The target is a bacterial lipoyl-binding domain-containing protein.

Target sequence: MQEIRAELSGSVWKVLVSVGDSVERDQEIMILESMKMEIPVVAPAAGTIGSIEVAEGVAVETGDLLAKVAVP

Starting nanobody, numbered sequentially: EVQLLESGGGLVQPGGSLRLSCAASGRTLSRASMAWFRQAPGKERELVSEIDFKGDTDYADSVKGRFTISRDNSKNTLYLQMNSLKPEDTAVYYCNAGEYVSGVEYDYWGQGTLVTVSS

Backbone model:
């Protein structure tokens, strides 16, 4: 699976997908709140959401694992 | 290219009111942080007020209760309502926006609009 990690520190504003969902490349899967900005987290490739490692409201730091995508 | 354009500055007597506008073009800034800064002659630029993507606001102590920041994402515009103006509020007011796009932080500034509060 491909790992999706936080690019910066902040908190999880919204989680837009669930485990088992099909996603496309560049599809927004989560929204982070950082620096008073809405920062989308996108899928790096088309695939299926294999895991979601964080919940809404959780603080994250750069490098924290957010989700995994199973890529065919 | 993102551009910010301020308007609404002018000369006003103490106790008066002005409403500043900042029209953004090039991109919709609904995800951005936005703020007003001001710079008086001989002083460093200072934060006046800021508003996050959710609409939550923050104010410098010197303007609390007198100034109100707001944003209208449908018009891509930031506002500052300035009431009970004092000579100390005389400054060039700058619109500011911040974005994070594809791993890069962007910081945008307008040209400024002059507010003069004088008898």
């Amino acid at each position: 699976m491909q790992e999706i990690r936080a690019e910066l520190s902040g908190s999880v504003w919204k989680v837009l997908v669930s485990v088992g969902d099909s996603v496309e490349r560049d599809q927004e899967i989560m929204i982070l709140e950082s620096m008073k900005m809405e920062i989308p987290v996108v899928a790096p490739a088309a695939g299926t959401i294999g895991s979601i490692e964080v919940a809404e409201g959780v603080a994250v730091e750069t490098g924290d694992l957010l989700a995994k995508v199973a890529v065919p | 290219e993102v551009q910010l354009l301020e308007s609404g500055g002018g000369l006003v007597q103490p106790g008066g009111s002005l409403r500043l506008s900042c029209a953004a073009s090039g991109r919709t800034l609904s995800r951005a942080s936005m703020a007003w800064f001001r710079q008086a002659p001989g002083k460093e630029r200072e934060l006046v007020s800021e508003i996050d993507f959710k609409g939550d606001t923050d104010y410098a102590d010197s303007v609390k209760g007198r100034f109100t920041i707001s944003r209208d994402n449908s018009k891509n515009t930031l506002y500052l309502q300035m009431n009970s103006l004092k000579p100390e509020d005389t400054a060039v007011y700058y619109c500011n926006a911040g974005e994070y796009v594809s791993g890069v932080e962007y910081d945008y500034w307008g040209q400024g609009t002059l507010v003069t509060v004088s008898s």

All structures here come from models, and the effects on binding are predicted from them rather than measured.

The first step is A32→S/F53→I/Y100→G, and predicted binding is greatly reduced. In the starting binder, F53 in CDR2 lies against target W13, E33, K36, M37 and E38. Y100 in CDR3 hydrogen-bonds to target E7 and covers L8, M35 and I39. The variant cannot be placed reliably. Losing both rings is a plausible cause, though the effect of S32 can't be separated out.

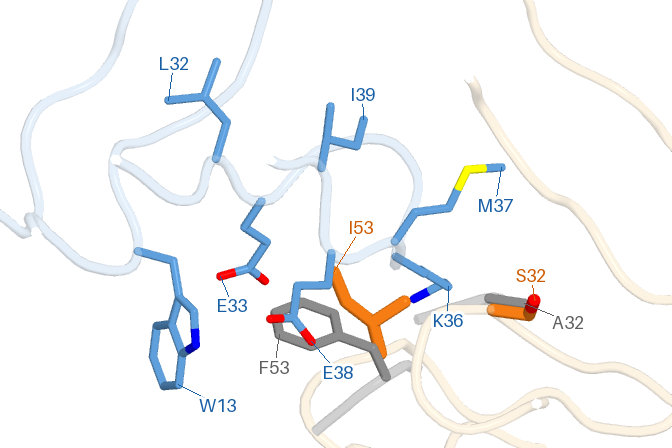
F53→I and A32→S overlaid on the earlier pose near target W13, K36 and M37, with old side chains gray, new ones orange and target residues blue. Each close-up shows one of several predicted models, with close polar atoms joined by dashes; a bond that most other predictions lack is treated as absent in the text.

Next, T28→S in CDR1 leaves predicted binding essentially unchanged. Neither side chain keeps a lasting contact with the target, so the lost methyl group probably matters little. The starting design remains the parent.

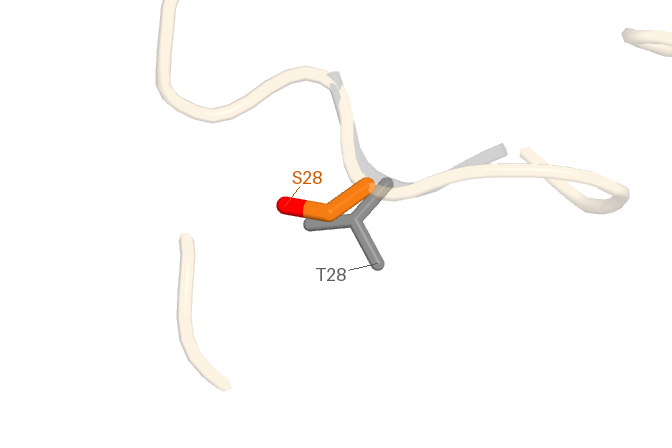
T28→S, with no target residue close enough to draw.

With S33→A/G98→L/E99→T, the design is predicted to bind better. Binder A33 still rests on target K36, and T99, like the glutamate before it, only grazes target M37. L98 now packs against that methionine, as does binder Y100, while F53 loses its packing on target K36 and Y100 leaves target M35. Better nonpolar coverage of M37 may explain the gain, but no edit is isolated. All three carry forward.

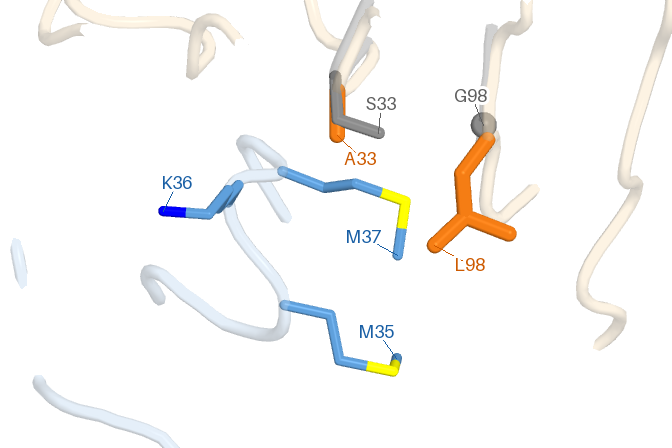
S33→A and G98→L beside target M35, K36 and M37.

Adding M34→L/V101→Y improves predicted binding. Neither position, one in CDR1 and one in CDR3, touches the target consistently before or after, so the contacts don't explain the result. This becomes the parent.

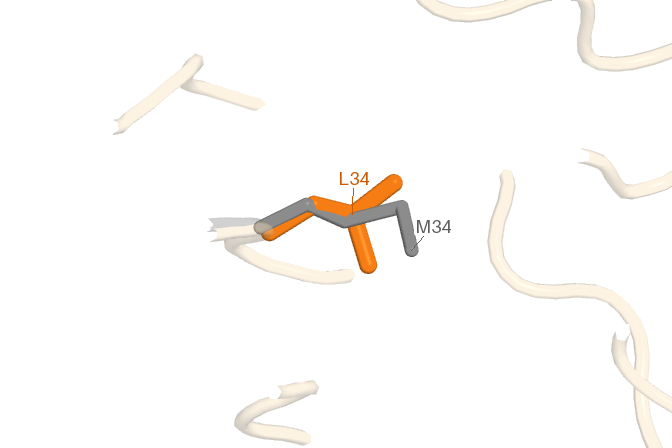
M34→L, with no target residue within drawing range.

L98→Y/Y100→D/E105→F, all in CDR3, is predicted to bind much worse. Y98 retains the parent's contacts with target M35 and M37, and F105 spreads over both plus target L8. D100, however, keeps only target I39, giving up L8, M37 and the hydrogen bond to E7. A carboxylate probably suits this greasy patch and its acidic neighbor poorly.

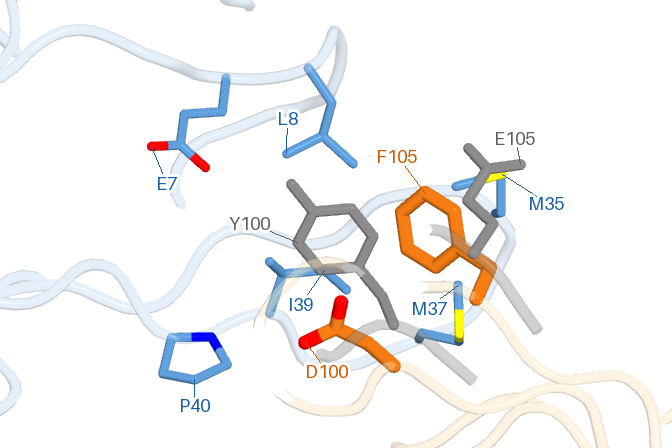
Y100→D and E105→F among target E7, L8, M35, M37 and I39.

For F53→E/T99→F/Y100→F, predicted binding is sharply reduced, and no dependable bound arrangement emerges. Glutamate would put negative charge where the parent's F53 meets target E33 and E38, and F100 lacks the hydroxyl for bonding to target E7. Either could hurt, as could the added bulk at binder position 99.

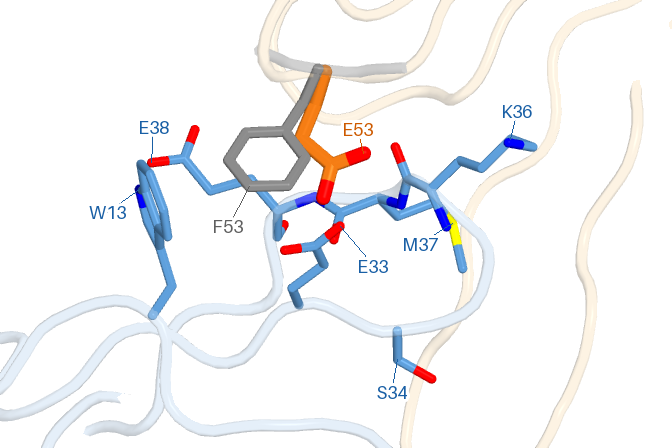
F53→E overlaid on the parent's pose near target W13, E33 and E38.

The single edit E105→I improves predicted binding. Both side chains lie against target M35, so the likely difference is chemical: isoleucine offers methionine a nonpolar partner without a charge that prefers water. I105 joins the parent.

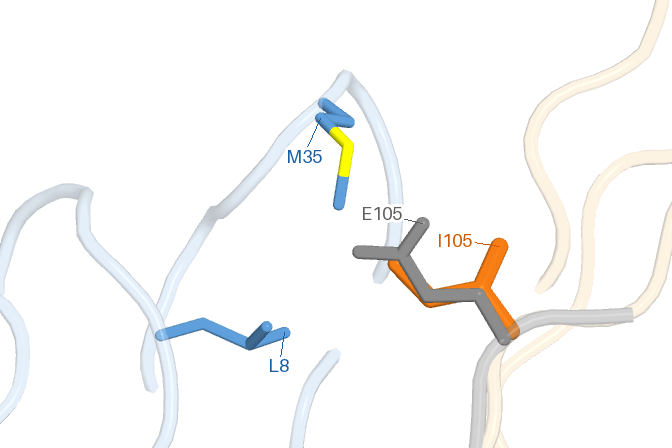
E105→I next to target L8 and M35.

The step F53→Y/Y100→K gives a design predicted to bind far worse. The contacts alone don't show why. Y53 keeps the old ring's neighbors and adds a hydrogen bond to target E33, while K100 forms a salt bridge with target E7 and still reaches L8, M37 and I39. Perhaps stripping water from these polar groups costs more than the new bonds return.

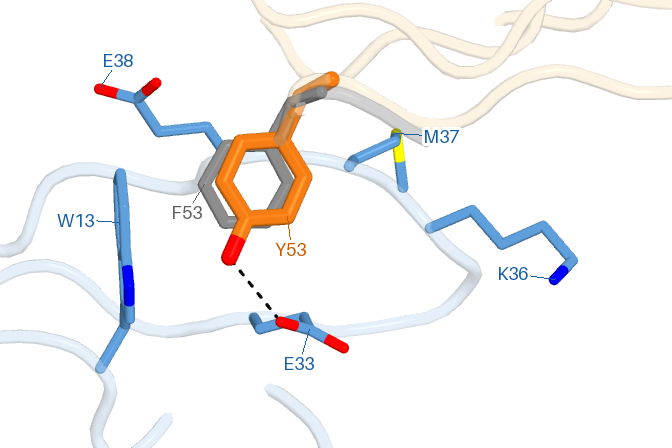
F53→Y with target W13, E33, K36, M37 and E38.

Predicted binding is also greatly reduced with S30→N/D52→H/L98→I. Binder position 30 still only brushes target E38. H52 replaces a like-charge encounter with target E33 by a hydrogen bond, and binder E50 gains a salt bridge to target K36. Meanwhile I98 holds target M37 but loses M35. The altered branching at 98 or the larger ring at 52 may outweigh the polar gains.

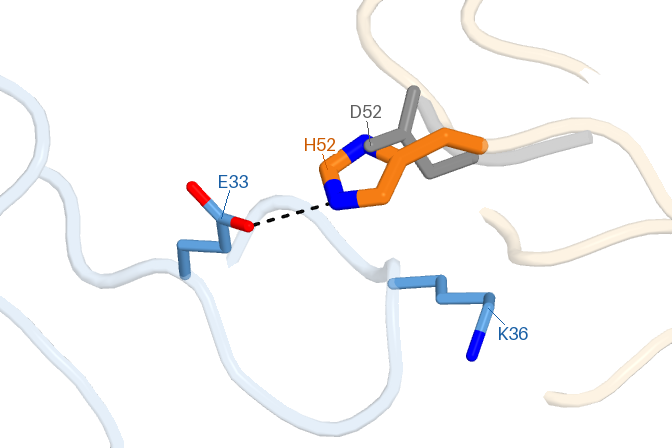
D52→H beside target E33 and K36.

The D52→R/L98→M variant is predicted to bind much worse. R52 pairs with target E33, binder E50 pairs with target K36, and M98 still touches both target methionines, so the contacts offer no clear cause. Binder position 52 may favor a small acid beside target K36, or flexible methionine may fit less well than leucine.

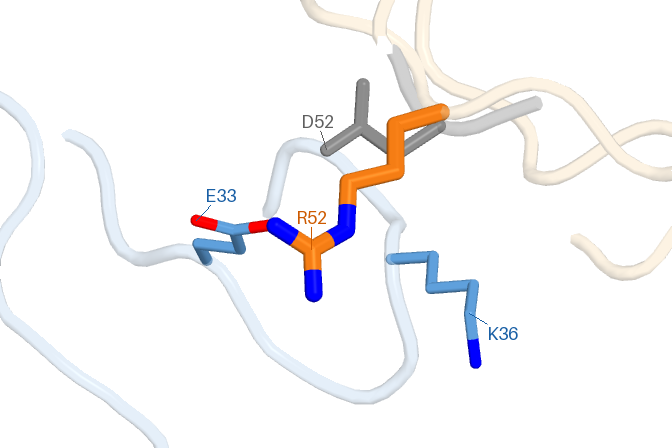
D52→R near target E33 and K36.

After F53→R/L98→V/Y100→F, predicted binding is strongly reduced. The model finds no trustworthy placement, leaving only the parent's contacts to reason from. The edits replace the ring against target W13 with a charged chain, shorten the side chain on target M35 and M37, and remove the hydroxyl near target E7. Any of these could contribute.

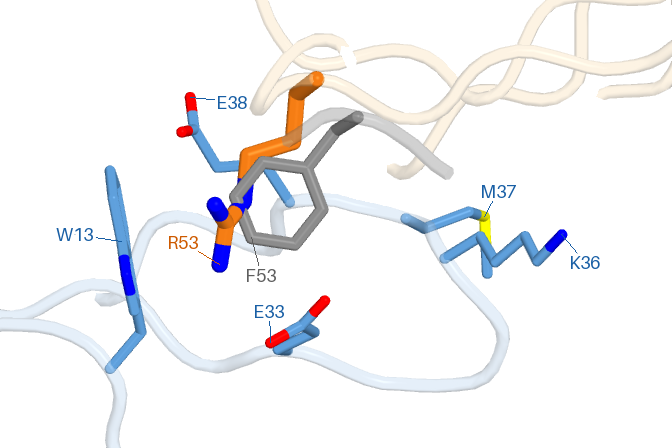
F53→R with target W13, E33, M37 and E38.

S30→R makes no appreciable difference to predicted binding. Serine in this CDR1 position hardly reaches target E38, whereas arginine forms a salt bridge with it. Binder R31 already pairs with that glutamate, so another partner may add little. The parent keeps S30.

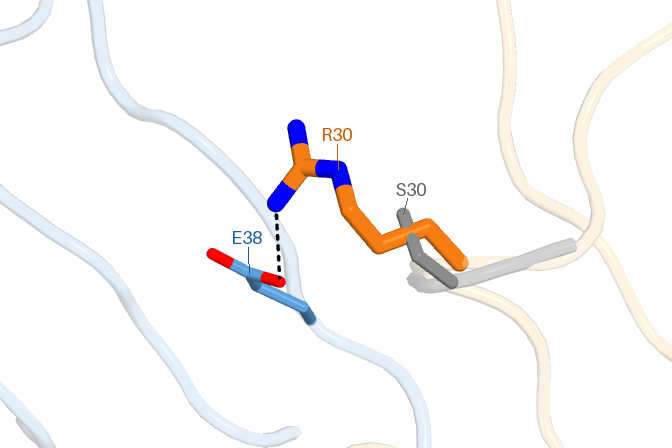
S30→R beside target E38.

A33→Y/D52→H/K54→F is predicted to bind far worse. Binder Y33 and H52 both stay against target K36, which gains a salt bridge from binder E50. F54 preserves the contact with target W13 but cannot replace lysine's salt bridge to target E33. That loss, or crowding around K36, could be responsible.

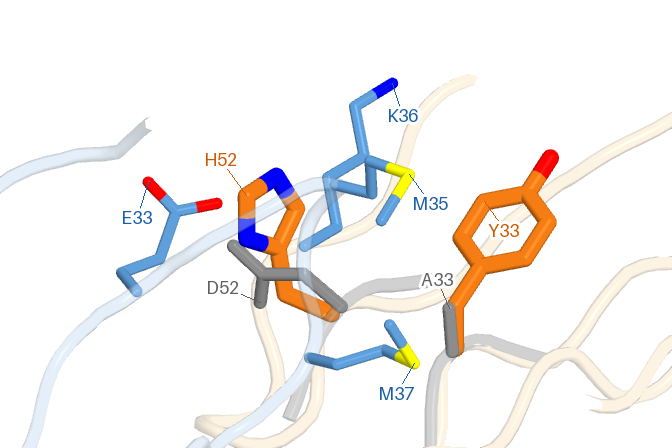
A33→Y and D52→H near target E33, M35, K36 and M37.

With E50→D/L98→I/Y100→D, predicted binding is heavily reduced. D50 in CDR2 gains a salt bridge to target K36, but I98 lets go of target M35, and D100 loses target E7, L8 and M37. The new charge pair apparently can't make up for the thinner CDR3 packing.

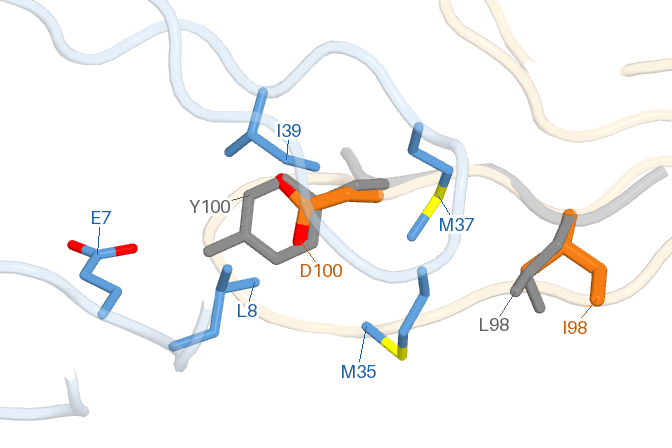
Y100→D and L98→I facing target E7, L8, M35, M37 and I39.

The design carrying K54→L/L98→V/T99→F is predicted to bind much worse. L54 still meets target W13 but has no bridge to target E33, V98 falls short of target M35, and F99 merely skims target M37. Binder D52 no longer sits close to E33's like charge, yet any relief seems too small to offset the other changes.

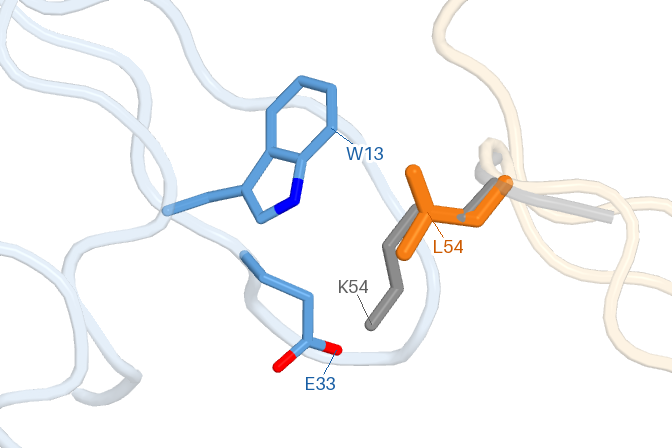
K54→L alongside target W13 and E33.

R31→Y/L98→P greatly reduces predicted binding and leaves the bound position uncertain. The parent's R31 forms salt bridges with target E28 and E38 and leans on P40, and tyrosine cannot supply that charge. Proline would sacrifice leucine's reach toward the target methionines and might distort CDR3.

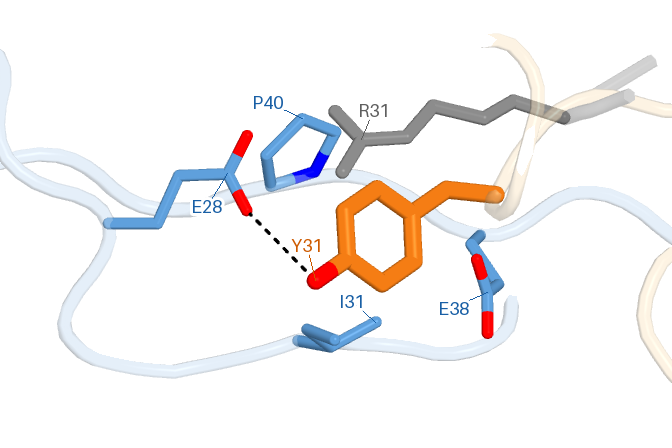
R31→Y with target E28, I31, E38 and P40.

The best design overall carries S33→A/M34→L/G98→L/E99→T/V101→Y/E105→I. It is predicted to bind far better than the start, and its interface is modelled with confidence.

Final sequence: EVQLLESGGGLVQPGGSLRLSCAASGRTLSRAALAWFRQAPGKERELVSEIDFKGDTDYADSVKGRFTISRDNSKNTLYLQMNSLKPEDTAVYYCNALTYYSGVIYDYWGQGTLVTVSS

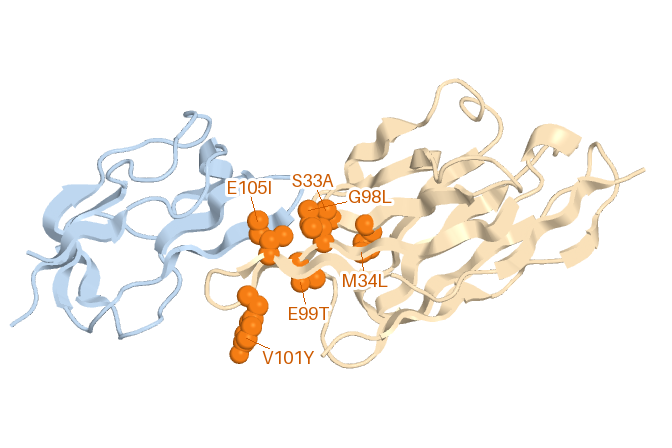
The final complex, with the target pale blue, the binder pale orange and side chains that differ from the start as orange spheres.

For this target, the predictions favor nonpolar CDR3 side chains over its methionines: binder L98 on M35 and M37, and I105 on M35. They also favor tyrosine at 100, which covers target L8, M37 and I39 while hydrogen-bonding to E7. In CDR2, the preferred pattern is phenylalanine at 53 against target W13 and M37, with lysine at 54 pairing with target E33. In CDR1, R31 supplies positive charge for target E28 and E38. The backbones of binder R31 and F53 bond to those of target E38 and K36, respectively. Small or acidic binder residues surround K36: A33, E50, D52 and D58, the last forming a salt bridge in the final model.

The predictions disfavor combinations that put charge at binder positions 53 or 100, replace L98, enlarge D52, or remove the positive charge at 31 or 54. Those edits always came with others, so their individual costs are uncertain. An extra salt bridge or hydrogen bond is not enough reason to keep an edit, since several variants gain one with no improvement in predicted binding.